Student: How does a binder cover a site where aromatic and aliphatic side chains lie among charged groups and exposed backbone? The target is UPF0200 protein CW711_04520, from unclassified Candidatus Bathyarchaeota.

Target sequence: MVIGVTGMPGAGKATASEIVQEMGFSVIVMGDEVRAEAERRGLAVTPENLGKVMLQVRREEGPGVLAKRCIPKILKSKSRGVLIDGLRSLHEVEEFRRHFQNFKVIAIHASPKTRFQRLKRRCRRDDPKDWETFIERDRRELSVGIGDVIATADYMVVNEGTKSSLRRELRSLIKKILEEHDAR

Starting 65-residue minibinder: MDPFYRSLGTDEDIRKRLRLEAELSRLMIKLVKENLAGDPSNADMKESAIRYYQRVLKKAEDLLA

Predicted starting complex, target first:
């Protein structure tokens, strides 16, 4: 079983990862491939460098490159399922669908206001500190196609409430997806 | 005006950001409606997302007025 999750930064994708790990899934974070590439290029792992590398590697090797790098890791996984975190373009979705017949995508939706407030409370080193930096990150994500992935997802969850509410909704949805897969 | 939007900078910066949010919401409404029309699976969730973006759009338009 392979499931994808997408959403703008701060939308709540990490909650989906937590839930599937509790269910015995492995999580593959596509952003880790960008971090690994930045390290191979001898670049400090900063938000600016990660953004540049994300765009550069897609230009150099094609828009599906990060998905192609994840596929061997998915195939080697021995867990009951894999969640792909951080889908950003339809080229990546198409790549996964070529390899996994029942690949489904969950989109998590939250407003810029809500996402910014969540990232500000989280206050990680790579999180934006002001609205302008936050919007530039959103624009970069949109520039690689994340809006199309979000809009064409198979399942959609709005995250404007509490983390507890999101956890309940995502757990119920993931159980439904697993039950549908098992009934085949 | 929502105190959050007053903290965003100059009045023109606030309006520019609200215009972008409205344009993005319109695009999402259009694309999710096309998704729903082409694939009615999970329609409740897709309709909920459409109504969500309609609310976001309405709020941005009200603040721009």
């Amino acid at each position: 079983m392979v499931i994808g999750v997408t959403g703008m930064p701060g939308a709540g994708k990490a909650t989906a990862s937590e839930i599937v790990q509790e269910m015995g899934f492995s999580v593959i974070v596509m952003g880790d491939e960008v971090r690994a590439e930045a390290e191979r290029r001898g670049l400090a792992v900063t938000p600016e460098n990660l953004g540049k590398v994300m765009l550069q590697v897609r230009r150099e090797e094609g828009p599906g490159v990060l998905a192609k790098r994840c596929i061997p890791k998915i195939l080697k996984s021995k867990s009951r399922g894999v969640l792909i975190d951080g889908l950003r373009s339809l080229h990546e979705v198409e790549e996964f669908r070529r390899h996994f017949q029942n690949f489904k995508v969950i989109a998590i939706h939250a407003s810029p206001k809500t996402r910014f407030q969540r990232l500000k409370r989280r206050c990680r080193r790579d999180d934006p500190k002001d609205w302008e930096t936050f919007i530039e990150r959103d624009r970069r994500e949109l520039s690689v196609g994340i809006g199309d992935v979000i809009a064409t997802a198979d399942y959609m969850v709005v995250n404007e409430g509490t983390k507890s509410s999101l956890r309940r909704e995502l757990r119920s949805l993931i159980k439904k997806i697993l039950e549908e897969h098992d009934a085949r | 005006m929502d105190p959050f939007y007053r903290s965003l900078g100059t009045d023109e910066d606030i309006r520019k950001r609200l215009r972008l949010e409205a344009e993005l919401s319109r695009l999402m409404i259009k694309l999710v409606k096309e998704n729903l029309a082409g694939d009615p699976s999970n329609a409740d969730m897709k309709e909920s997302a459409i109504r969500y973006y309609q609310r976001v759009l309405k709020k941005a338009e009200d603040l721009l007025a």

Tutor: It has to balance burying nonpolar surface against the cost of taking polar groups out of water. All structures and outcomes here are computed predictions, untested by experiment.

Student: What is the expected outcome of K46Y in the binder, relative to the start?

Tutor: Binding is likely much impaired. In helix 3, K46 lies against target M156, whereas the tyrosine variant cannot be placed reliably on the target. The rigid ring may not fit where flexible lysine does, but no contacts confirm that. The start remains the working design.

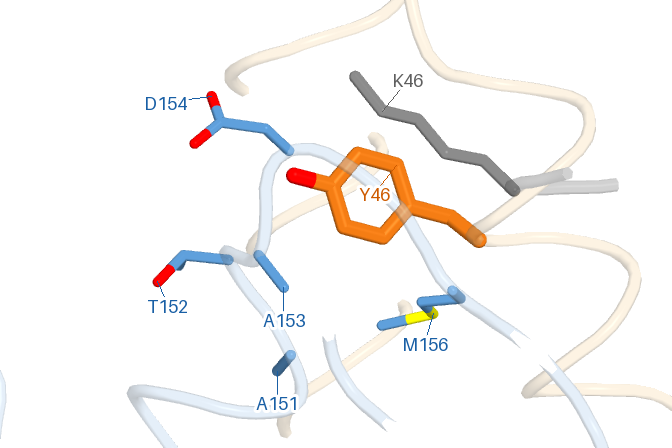
K46Y near target A151 to D154 and M156, with the old side chain gray, the new one orange and target residues blue. The close-ups each come from a single predicted structure, whose polar contacts are dashed; only those that persist from model to model count as bonds in the text.

Student: Should Y52F be avoided?

Tutor: No, it greatly boosts predicted binding and joins the working design. Y52, in helix 3, contacts target H109, A110, V158 and E160, and hydrogen-bonds to E160 and the S111 backbone. Phenylalanine meets the same residues without those bonds, suggesting that the hydroxyl costs more to accommodate than it repays. Elsewhere, binder F4 reaches target Q117, L20 reaches I135, and E21 bonds to the K113 backbone, while binder R17 loses its salt bridge to E132.

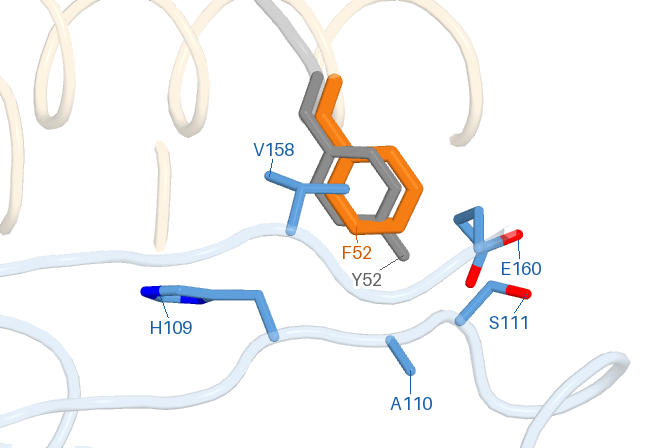
Y52F with target H109, A110, S111, V158 and E160.

Student: Should the D13I variant bind worse than the working design?

Tutor: Yes, it is predicted to, so aspartate stays. Either side chain only grazes target W131 from helix 2, with isoleucine also brushing E132. The cost may arise nearby: binder E23 loses its salt bridge to target R139, and binder K16 approaches that like charge. The contacts just gained by L20 and E21 also go, although binder R17 now meets target I135.

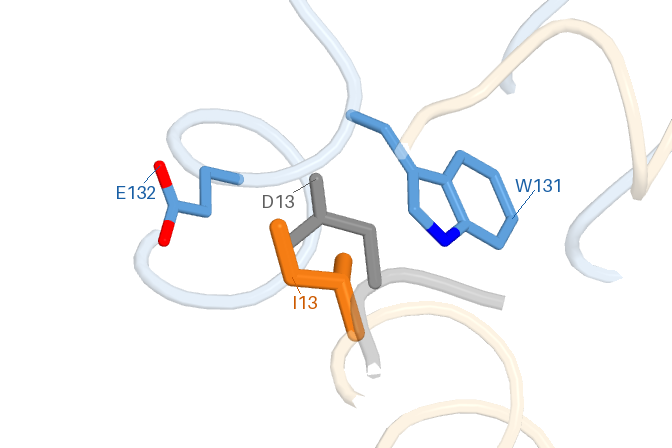
D13I with target W131 and E132.

Student: Does F4Q leave binding unchanged?

Tutor: Yes, roughly, in the prediction, and it is not kept. F4, in helix 1, rests against target K113, F116 and Q117, while glutamine finds no lasting partner. Binder D2 loses its salt bridge to K113, and L8 its contact with target W131. Binder K59 no longer sits near the like-charged K113, which might compensate, but the contacts don't fully explain the tolerance.

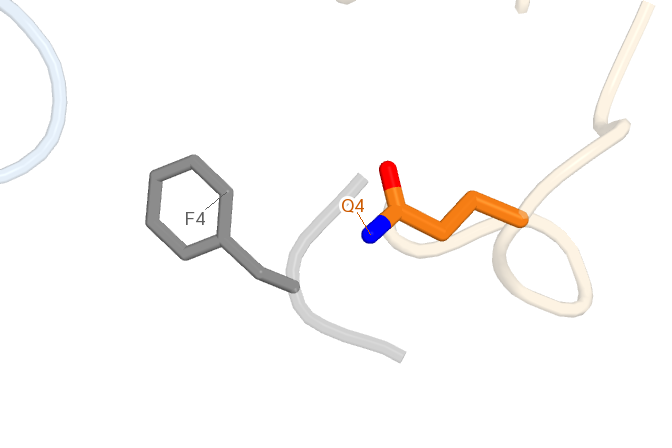
F4Q, with the old binder laid onto the new pose and no target residue close enough to draw.

Student: What is expected of R17F?

Tutor: Binding is likely improved, and the change is carried forward. From helix 2, arginine leans on target W131, whereas phenylalanine nestles among P112, K113, F116, W131, F134 and I135. This largely nonpolar pocket plausibly suits a ring better than a charge. Target W131 also gains contacts with binder D13 and K16, and a hydrogen bond from L8's backbone.

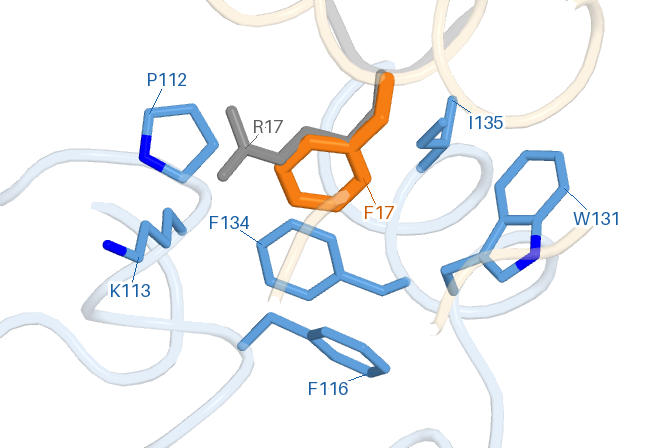
R17F with target P112, K113, F116, W131, F134 and I135.

Student: Is S48V a change to avoid?

Tutor: Not necessarily; it is modelled as neutral, and serine stays. Both residues merely skim target V158 from helix 3, so valine probably buries little extra surface.

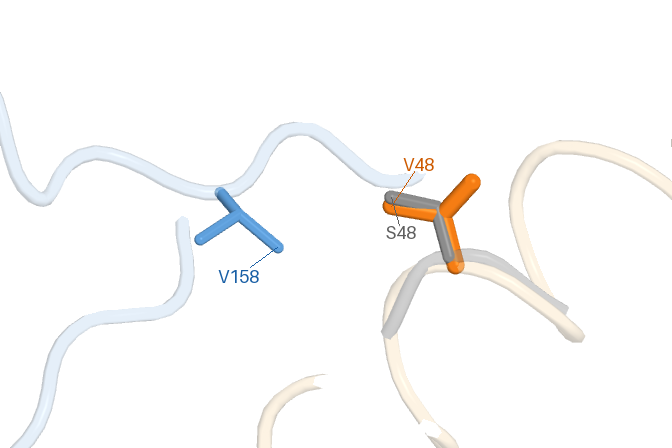
S48V with target V158.

Student: Would F4N bind worse than the working design?

Tutor: Yes, computed binding is worse, so F4 stays. Asparagine only brushes target K113 and Q117 and loses F116. Binder L8 picks up F116 but loses its bond to W131, and binder F17 leaves target I135. Losing the ring cannot be the whole explanation, since glutamine is tolerated in the earlier trial. Asparagine's shorter reach or poorer helix propensity may matter, as may the presence of F17.

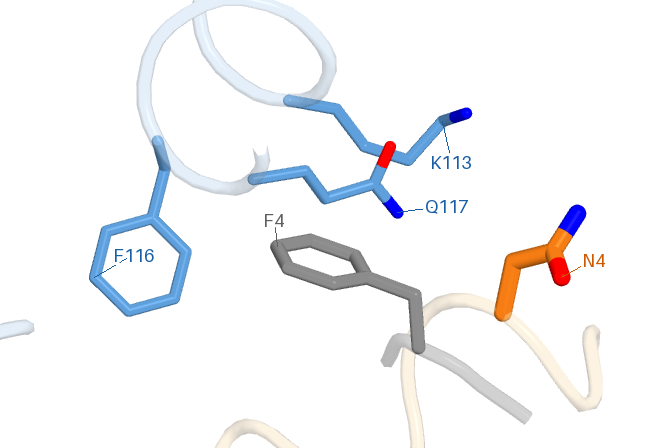
F4N with target K113, F116 and Q117.

Student: Does L20N leave binding as it is?

Tutor: Yes, predicted binding holds about level, and leucine stays. L20, in helix 2, touches target P112, F134, I135 and D138. Asparagine keeps only I135, and binder E23 loses its salt bridge to target R139. The contacts don't explain why this costs so little.

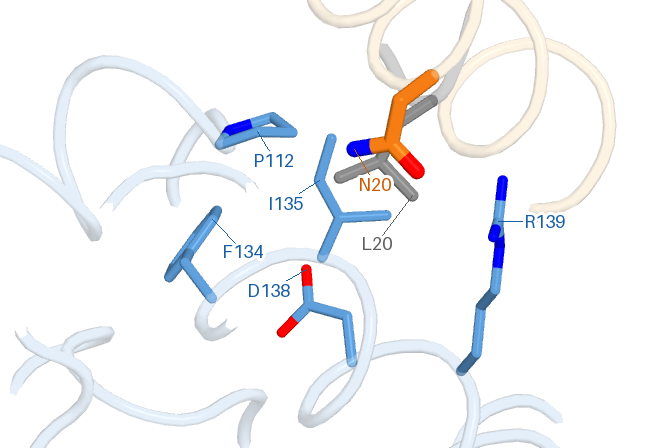
L20N with target P112, F134, I135, D138 and R139.

Student: How is F52H expected to compare with the working design?

Tutor: It is likely comparable, and phenylalanine is retained. Histidine keeps target A110, S111, V158 and E160 but loses H109. Both rings are shorter than tyrosine, which fits the idea that this spot prefers a ring without a projecting hydroxyl.

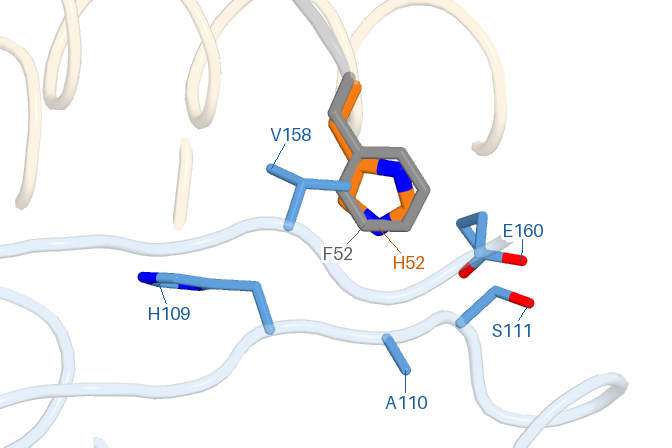
F52H with target H109, A110, S111, V158 and E160.

Student: Should L20Y be avoided?

Tutor: Not necessarily; the prediction is neutral, though it is not adopted. Tyrosine keeps target P112, I135 and D138, trades F134 for R139, and hydrogen-bonds to D138. Position 20 seems to border both nonpolar and charged surface, offering different side chains different partners.

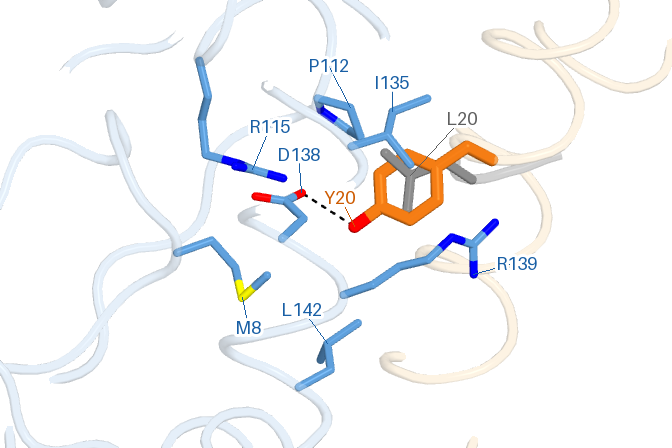
L20Y with target residues including P112, I135, D138 and R139.

Student: Should L20Q bind worse than the working design?

Tutor: No, about the same is expected, so leucine stays. Of leucine's target contacts, glutamine keeps only I135, but it adds a hydrogen bond to R139. Since asparagine does as well without that bond, the position appears simply permissive.

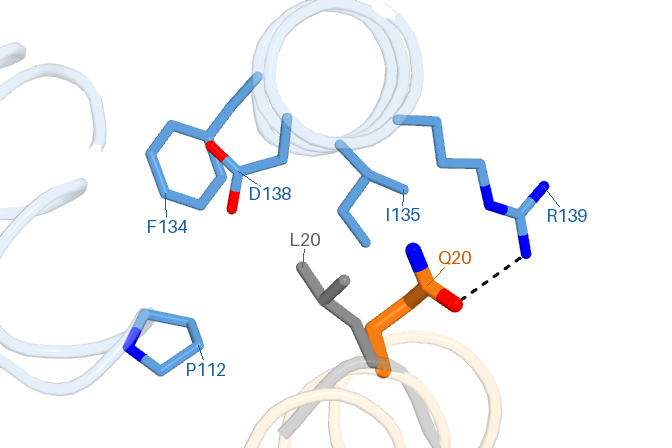
L20Q with target P112, F134, I135, D138 and R139.

Student: Is binding unchanged by S48K?

Tutor: Yes, essentially, as modelled, and it is not kept. Lysine lies against target V158, which serine hardly reaches. Together with the valine trial, this suggests that position 48 contributes little.

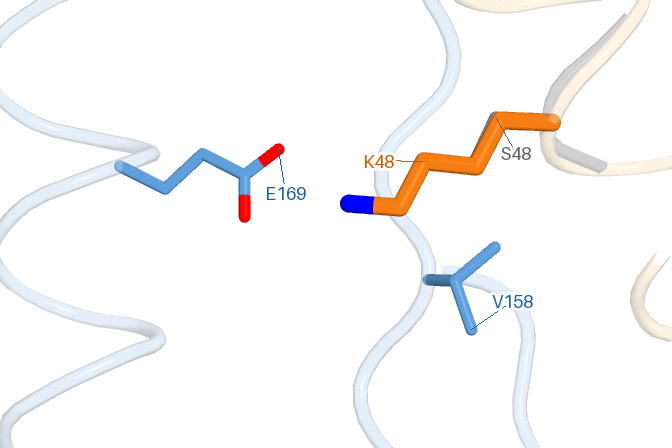
S48K with target V158 and E169.

Student: What outcome is expected for L27I?

Tutor: Binding is likely comparable, and leucine remains. L27, in helix 2, has only a glancing contact with target L142, so little is probably lost when isoleucine gives it up. Elsewhere, binder A49 meets target M156, and binder D39 nears the like-charged target D154.

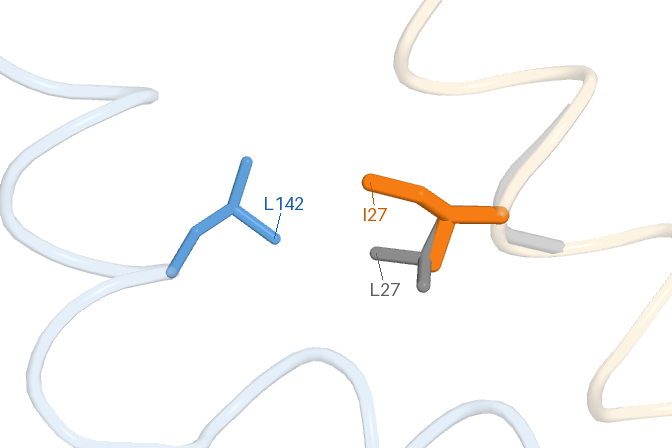
L27I with target L142.

Student: Is D2Y one to avoid?

Tutor: Not necessarily; its computed effect is neutral, and aspartate stays. D2, in the opening loop, forms a salt bridge with target K113, while tyrosine makes no stable contact. Binder A49 and D39 behave as in the previous trial. The bridge may be worth little because water competes for it.

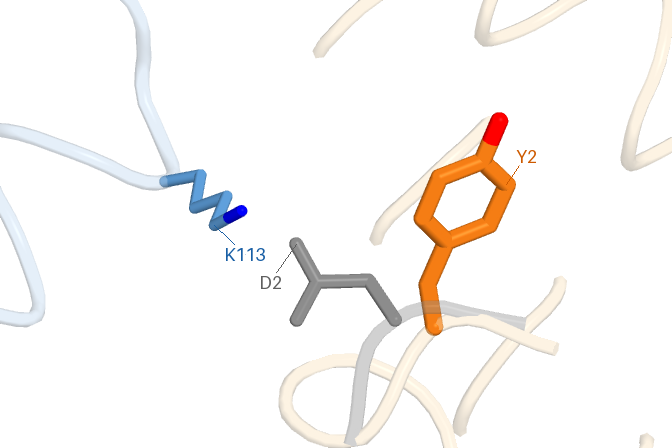
D2Y with target K113.

Student: Would L24I bind worse than the working design?

Tutor: No, it is predicted to bind about as well, and is not adopted. In helix 2, leucine spans target P112 and L142, while isoleucine holds only L142. That remaining nonpolar contact may be enough.

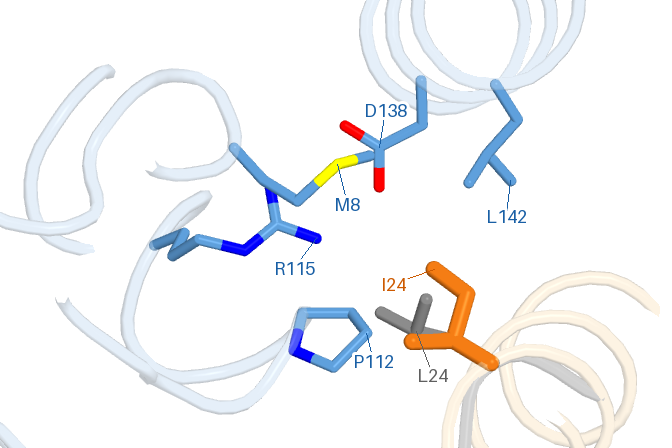
L24I with target residues including P112 and L142.

Student: Does V32T leave binding unchanged?

Tutor: Yes, expected binding is about the same, so valine stays. From helix 2, V32 touches target A151 and M156. Threonine keeps M156, and binder L31 gains target D148. Threonine's similar branched shape probably lets it stand in.

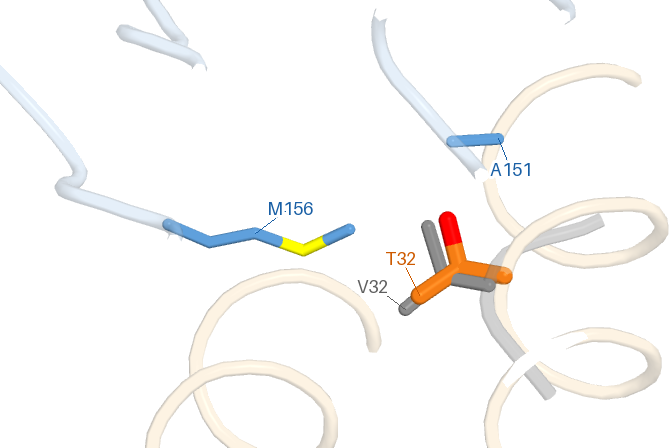
V32T with target A151 and M156.

Student: Which design is best overall?

Tutor: The one carrying Y52F and R17F, which is predicted to bind far better than the start, with a confidently modelled interface.

Final sequence: MDPFYRSLGTDEDIRKFLRLEAELSRLMIKLVKENLAGDPSNADMKESAIRFYQRVLKKAEDLLA

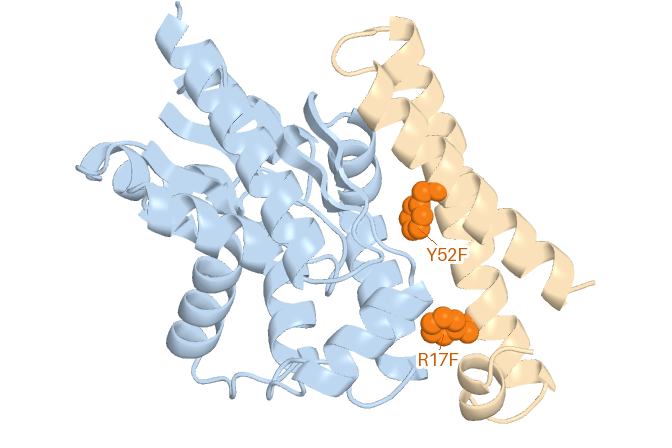
The whole final complex, with the target pale blue, the binder pale orange, and binder F17 and F52 as orange spheres.

Student: What does this target want from a binder?

Tutor: The predictions favor phenylalanine at binder position 17, in the pocket around target F116, W131 and F134, and phenylalanine or histidine at 52, beside target A110 and V158. Binder M28, L31 and M45 add nonpolar contacts, and N35 and N42 hydrogen-bond to the target backbone, though no trial probes them. Positions 2, 20, 24, 27, 32 and 48 tolerate the changes tried, without gain. The predictions also favor keeping K46, D13 and F4, although glutamine at 4 is tolerated in an earlier design. They disfavor isoleucine at 13, asparagine at 4 and, most strongly, tyrosine at 46 or 52.